Designing a nanobody against a Streptomyces acyl carrier protein

The target is an acyl carrier protein from Streptomyces, a small protein of the kind that shuttles growing acyl chains between enzymes. The site is a largely acidic surface of helices and loops, with a hydrophobic patch among the charges.

Target sequence: MNQLTYTDLKALILACRSDLEELFESGDLSDTTFDEIDFDSLSRTELAEKINDSSGKEIPDDIVFEAATPRVLLEKVNAYLTGT

Starting nanobody: EVQLAESGGGLVEPGGSLRLSCAASGRTSGILRMGWGRQAPGKQRELVATIIGRSNINYVDSVKGRFTISRDNAKNTVYLQMNSLKPEDTAVYYCNALSRVGRGVVEDSWGQGTQVTVSS

The predicted pose of the binder on its target:
């Protein structure tokens, strides 16, 4: 069972959208919505695949597509990974 | 392509206040971050305040507590309220926008600048 850290999630997000590197350098994006950073459905799909690869589990797609912010996404993924 | 128009600069005594405005026009739907930079004589331009979305706001230490960035998203306008101004704040202030122009591609845009002079 692997839990993700925010650093892990940031790395996965940047693997999908390397153009966001400067935004992450500007500040903590944990509570910024994915819509505010133009994180489209293609990017969401790629992120879901990378989370599955990193964790070794099949995270329900609705967790990744419905989380509004990186903080909520991290929390929901880790809750799934720990069975809570 | 984003065009940025600044206003509100001027001459003010130490301890005074100014409010800068920046209107963005053109392809504004791709803007990810707006902000304010400044360039003092003989120095490099530096970002001093940024805003991402509605509330992700960051300042450099030298202006924290004195400057406030805010945004009117309905009009694509950002403001910089500058209080407790010091002579070292004297600079040309530039509006900045970081825009997504393609997948994996961002573009920095800067306005023409507005002079702020803080002098006793």
């Amino acid at each position: 069972m692997n839990q993700l850290t925010y650093t892990d999630l940031k790395a996965l997000i940047l693997a999908c959208r390397s153009d966001l590197e400067e935004l992450f350098e500007s500040g903590d994006l944990s509570d910024t919505t994915f819509d505010e950073i133009d994180f489209d459905s293609l990017s969401r799909t790629e992120l879901a695949e990378k989370i599955n690869d990193s964790s070794g589990k099949e995270i329900p797609d609705d967790i990744v597509f419905e989380a509004a912010t990186p903080r909520v996404l991290l929390e929901k993924v880790n809750a799934y990974l720990t069975g809570t | 392509e984003v065009q940025l128009a600044e206003s509100g600069g001027g001459l003010v005594e130490p301890g005074g206040s100014l409010r800068l405005s920046c209107a963005a026009s053109g392809r504004t739907s791709g803007i990810l971050r707006m902000g304010w930079g400044r360039q003092a004589p003989g120095k490099q331009r530096e970002l001093v305040a940024t805003i991402i979305g509605r509330s992700n706001i960051n300042y450099v230490d030298s202006v924290k507590g004195r400057f406030t960035i805010s945004r009117d998203n309905a009009k694509n306008t950002v403001y910089l309220q500058m209080n407790s101004l010091k002579p070292e704040d004297t600079a040309v202030y530039y509006c900045n926008a970081l825009s997504r122009v393609g997948r994996g591609v961002v573009e920095d845009s800067w306005g023409q600048g507005t002079q702020v002079t803080v002098s006793s």

All structures and binding effects here are computed, and it would take experiments to confirm them. Numbering runs sequentially along each chain, without an antibody scheme.

At the start, the binder's CDR1 loop covers target Leu23 and Ile37, CDR2 follows the stretch from target Ser26 to Glu36, and CDR3 reaches target acids including Asp19, Asp38 and Asp40. Each design is built from, and compared with, the best so far, called the working design.

1. Swapping threonine 50 to asparagine in CDR2 is predicted to be beneficial. Threonine only grazes target Ser26, whereas the longer amide hydrogen-bonds to its backbone, which may explain the gain. Binder Ile52 also picks up target Leu29, although binder Arg100 loses its contacts with target Arg17 and the Asp38 backbone. This becomes the working design.

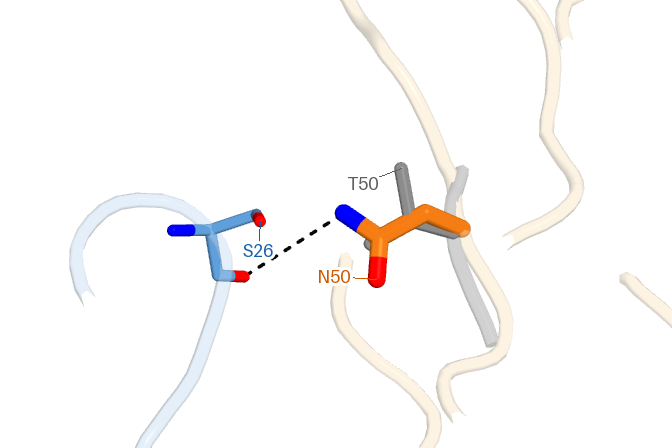
Threonine 50 to asparagine beside target Ser26, with the old side chain gray, the new one orange and the target blue. Here and below, any dashes link polar atoms that lie close in one sampled model; some don't hold up in repeat predictions, and the text doesn't count them.

2. With valine 106 changed to alanine in CDR3, predicted binding is essentially unchanged. Both rest against target Asp19, and binder Arg100 recovers the contacts it just lost. Valine's extra bulk seems dispensable, but the swap is not kept.

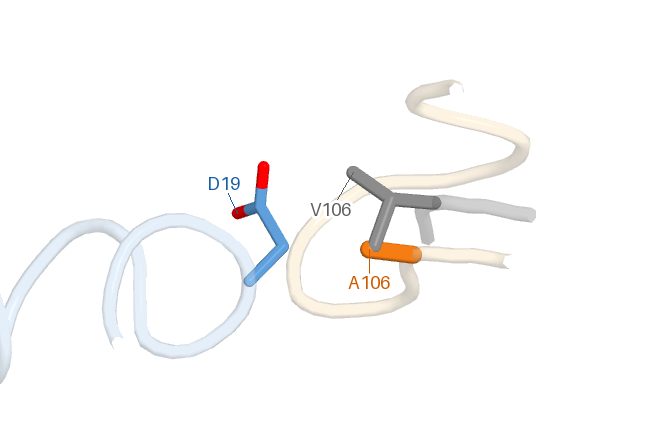
Valine 106 to alanine beside target Asp19.

3. Arginine 54 to asparagine in CDR2 is predicted to be neutral. This position hydrogen-bonds to target Glu36 through its own backbone, which asparagine can do equally well. The working design stays.

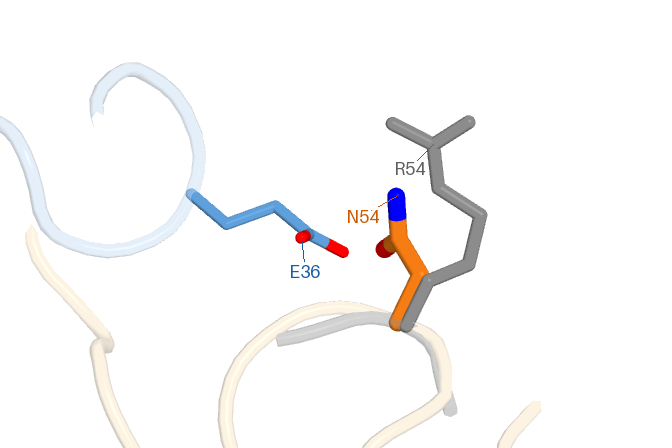
Arginine 54 to asparagine beside target Glu36.

4. Isoleucine 52 to tyrosine in CDR2 is computed to be strongly unfavorable and is dropped. Isoleucine nestles among target Leu23, Ser26 and Leu29, while the variant cannot be placed reliably on the target. The large ring probably does not fit there.

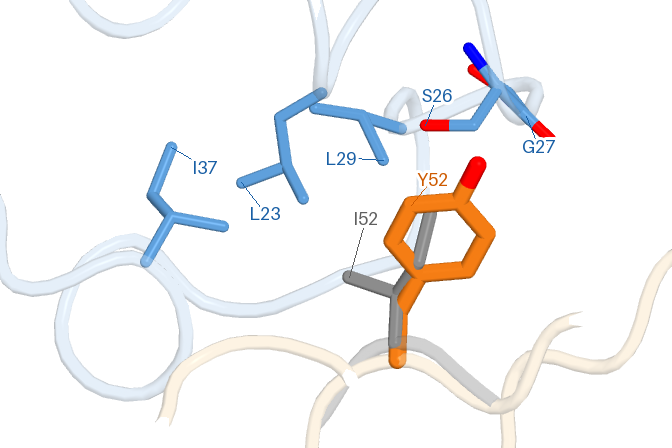
Isoleucine 52 to tyrosine, overlaid on the earlier pose, with target Leu23, Ser26, Leu29 and Ile37.

5. A design combining leucine 32 to methionine in CDR1 with valine 106 to phenylalanine in CDR3 is predicted to bind far worse. Leucine lies against target Leu23 and Ile37, and valine against target Asp19, but their replacements yield no dependable complex. Either change of shape could disturb the fit, and neither is kept.

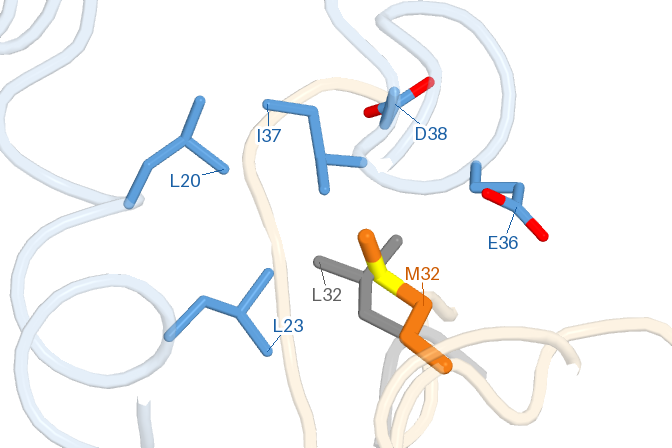
Leucine 32 to methionine near target Leu20, Leu23 and Ile37.

6. Arginine 54 to valine leaves predicted binding about the same. The backbone bond to target Glu36 survives even with a branched, nonpolar side chain. The working design retains arginine.

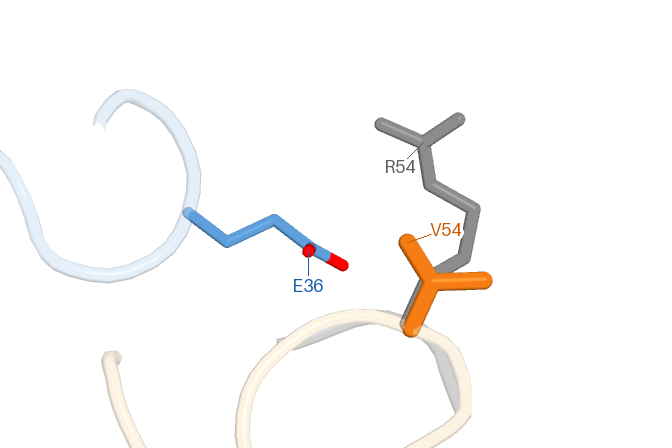
Arginine 54 to valine beside target Glu36.

7. Arginine 54 to leucine is predicted to be neutral and is not adopted. Again the backbone holds target Glu36, suggesting that a positive charge here adds little despite the neighboring acid.

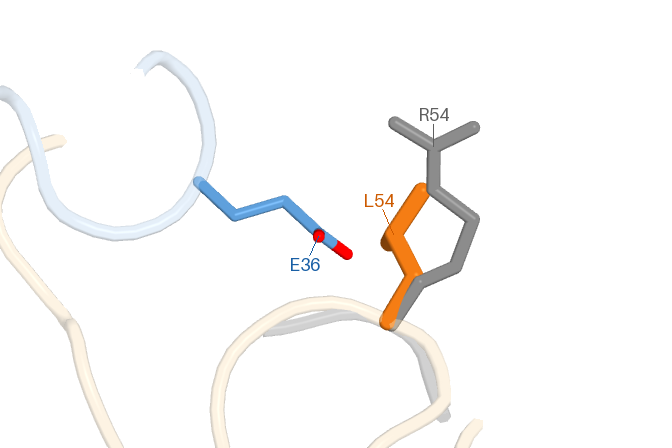
Arginine 54 to leucine beside target Glu36.

8. Pairing asparagine 56 to serine in CDR2 with valine 105 to isoleucine in CDR3 sharply reduces predicted binding. The shorter serine keeps the hydrogen bond to the target's Asp28 backbone but loses the one to Thr32, while binder Ser55 gains a bond to the backbone of target Asp31. Position 105 only skims target Asp19 either way. The lost bond is a plausible cause, though the swaps are not tested separately. Both are discarded.

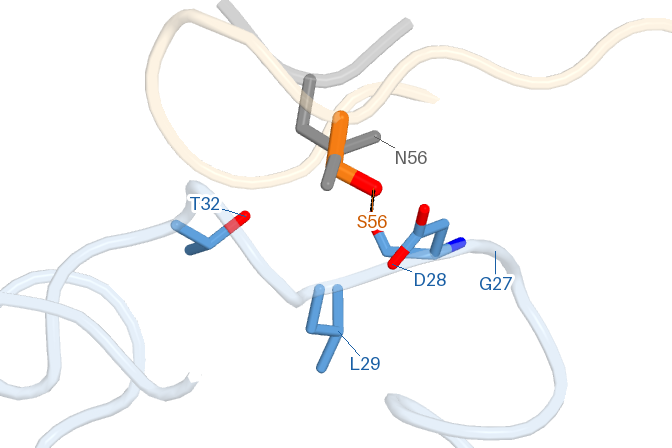
Asparagine 56 to serine with target Gly27, Asp28, Leu29 and Thr32.

9. Valine 106 to proline is computed to be unfavorable, so valine stays. Both touch target Asp19, and the contacts do not explain the drop. Proline's ring may restrict the loop's backbone in a way that valine and alanine do not.

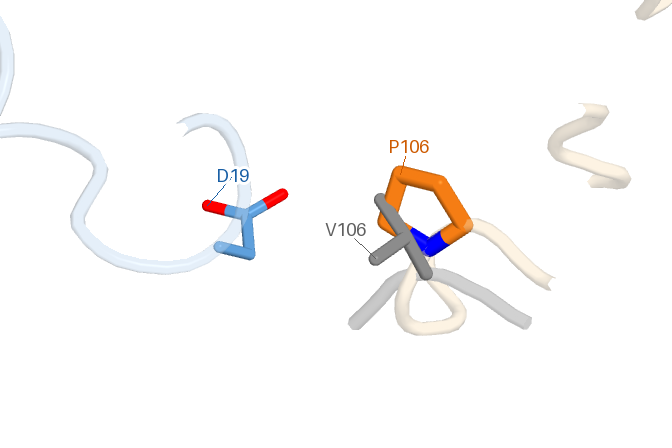
Valine 106 to proline beside target Asp19.

10. Leucine 32 to isoleucine together with isoleucine 52 to leucine is predicted to be highly deleterious and is set aside. The original residues share target Leu23, whereas the variant has no trustworthy bound arrangement. Size and hydrophobicity are conserved, so branching appears to matter at one or both positions.

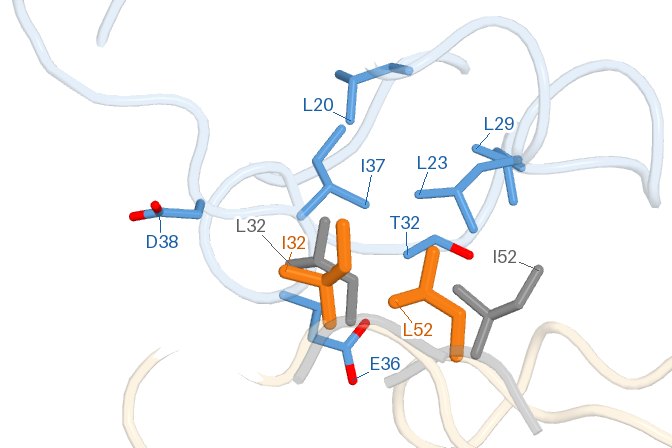
Leucine 32 to isoleucine and isoleucine 52 to leucine near target Leu23, Leu29 and Ile37.

11. With arginine 100 swapped to lysine in CDR3, predicted binding is improved. Lysine preserves the packing and salt bridge with target Asp38 without arginine's close approach to the positive target Arg17. Binder Arg103 also gains a salt bridge to target Asp40. Better charge pairing may account for the result, and this becomes the working design.

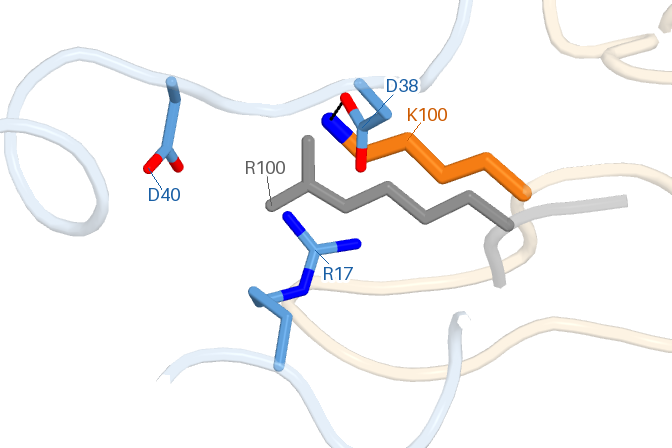
Arginine 100 to lysine with target Arg17, Asp38 and Asp40.

12. Asparagine 58 to threonine in CDR2 greatly reduces predicted binding and is not kept. Both residues hydrogen-bond to the backbone of target Ser26, but binder Ile52 loses touch with target Leu29. The branched threonine may nudge the loop, although the contacts hardly explain so large a drop.

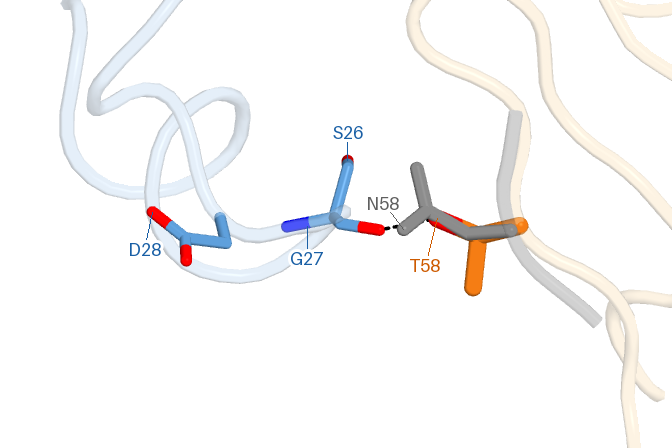
Asparagine 58 to threonine with target Ser26, Gly27 and Asp28.

13. Asparagine 50 to serine in CDR2 plus leucine 98 to lysine in CDR3 is computed to be very unfavorable. Position 50, by now only brushing target Ser26, does the same as serine. Lysine keeps leucine's contacts with target Glu22 and Leu23 and adds a salt bridge to Glu22. However, binder Arg33 loses its own bridge to that acid and its bond to target Ser26, and binder Ile52 leaves target Leu29. Lysine may be displacing the arginine, though serine could contribute. Neither swap carries forward.

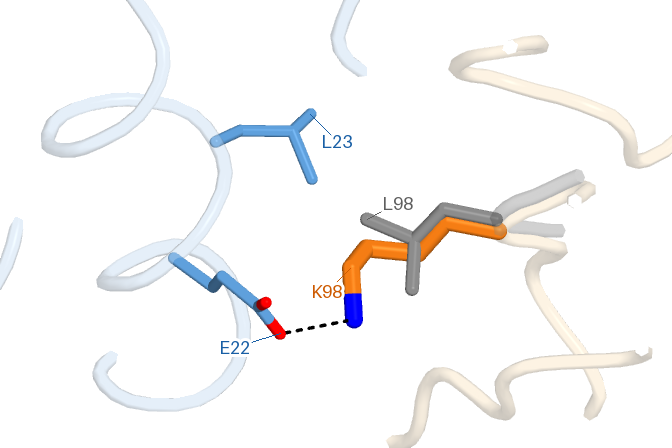
Leucine 98 to lysine with target Glu22 and Leu23.

14. A design with lysine 100 to arginine and glycine 104 to asparagine, both in CDR3, is predicted to bind better. Glycine scarcely meets target Arg17 and Asp19, while asparagine hydrogen-bonds to the backbone of target Ser18. Arginine keeps the bridge to target Asp38, bonds to its backbone and bridges to target Asp40, despite lying against target Arg17. This new working design differs from design 1 only by Asn104, which points to that residue as useful.

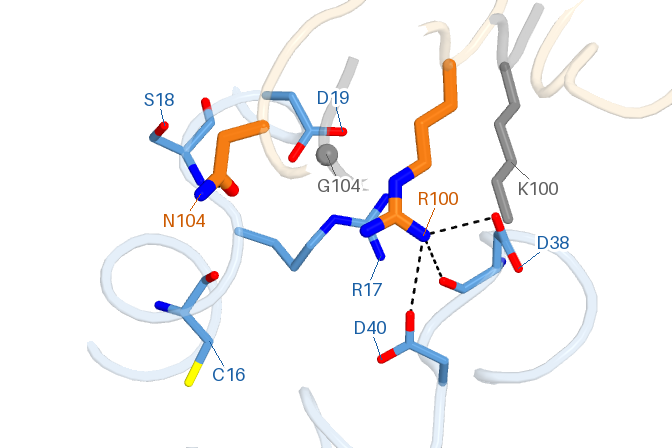
Lysine 100 to arginine and glycine 104 to asparagine with target Arg17, Ser18, Asp38 and Asp40.

15. Arginine 100 to tyrosine is predicted to be strongly deleterious, and arginine stays. The uncharged ring leans on target Arg17 and Asp19 and gives up the bridges to target Asp38 and Asp40, probably the main cost. Binder Arg103 and Asn104 also lose their hydrogen bonds to target Ser43 and Ser18, respectively.

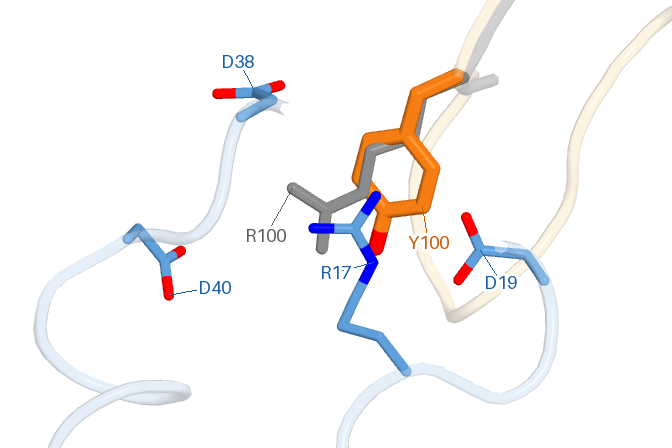
Arginine 100 to tyrosine with target Arg17, Asp19, Asp38 and Asp40.

16. Changing arginine 33 to threonine in CDR1 reduces predicted binding. Threonine still touches target Leu23 but loses the salt bridge to target Glu22 and the hydrogen bond to target Ser26. New contacts from binder Asn50 to target Ser26 and binder Arg54 to target Glu36 apparently cannot compensate. The working design stands.

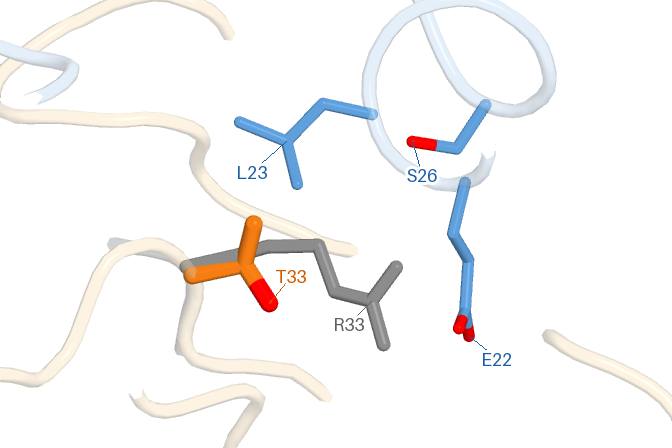
Arginine 33 to threonine with target Glu22, Leu23 and Ser26.

17. Leucine 32 to asparagine with isoleucine 52 to asparagine is computed to be highly unfavorable and is rejected. The original pair covers target Leu23, Leu29 and Ile37, and without it no credible complex emerges. Polar amides are likely poor partners for this greasy patch.

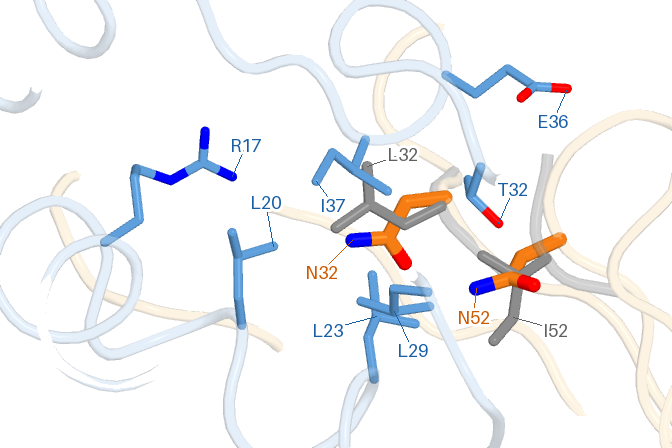
Leucine 32 and isoleucine 52 to asparagine, overlaid on the earlier pose, near target Leu23, Leu29 and Ile37.

18. The design carrying valine 105 to tyrosine and valine 106 to tyrosine is predicted to bind much worse, so both valines stay. Position 105 still grazes target Asp19, position 106 still rests on it, and binder Arg103 gains a bond to the backbone of target Cys16. These contacts leave the loss unexplained, though the rings may crowd CDR3.

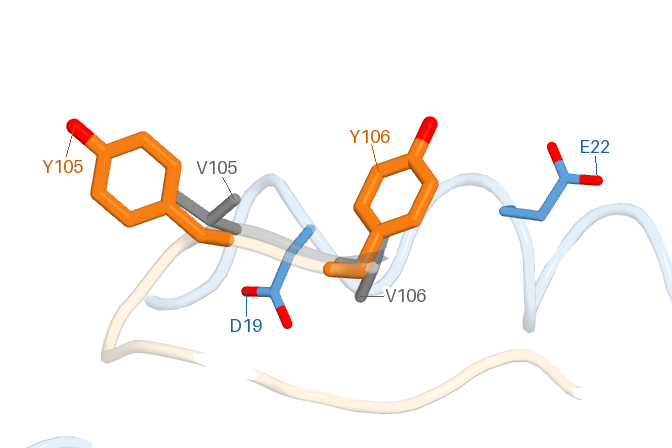
Valines 105 and 106 to tyrosine with target Asp19 and Glu22.

The best overall is design 14, which has a confidently modelled interface and is predicted to bind far better than the start. Its net swaps are threonine 50 to asparagine and glycine 104 to asparagine.

Final nanobody: EVQLAESGGGLVEPGGSLRLSCAASGRTSGILRMGWGRQAPGKQRELVANIIGRSNINYVDSVKGRFTISRDNAKNTVYLQMNSLKPEDTAVYYCNALSRVGRNVVEDSWGQGTQVTVSS

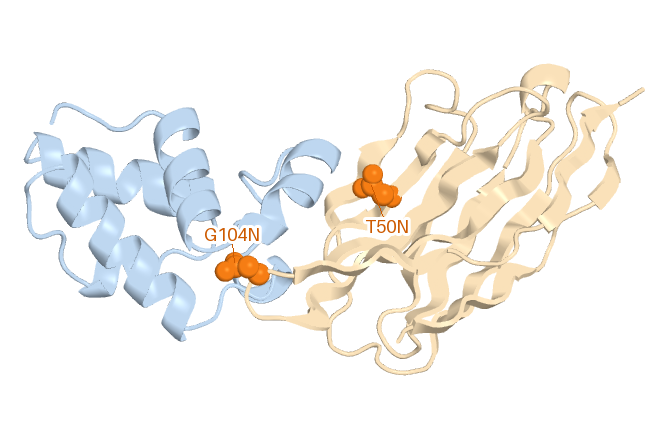
The final complex, with the target pale blue, the binder pale orange and the changed binder side chains, Asn50 and Asn104, as orange spheres.

For this target, the predictions favor a closely fitted aliphatic center, with binder Leu32, Ile52 and Leu98 gathered around target Leu23. They favor positive side chains at particular acids: binder Arg33 for target Glu22, and arginine or lysine at binder position 100 for target Asp38. Asparagine suits binder positions 50, 56, 58 and 104, where it can reach the target's backbone, although only the bonds from 56 and 104 persist in the final model. Binder position 54 works through its own backbone and accepts every side chain tried, while 106 takes a small residue such as valine or alanine.

The predictions argue against enlarging, reshaping or adding polarity to the binder's 32 and 52 pair, removing the charge at 33 or 100, and placing threonine at 58 or proline at 106. Serine at 56, lysine at 98 and aromatic rings at 105 and 106 also look risky, though that evidence comes only from combined swaps.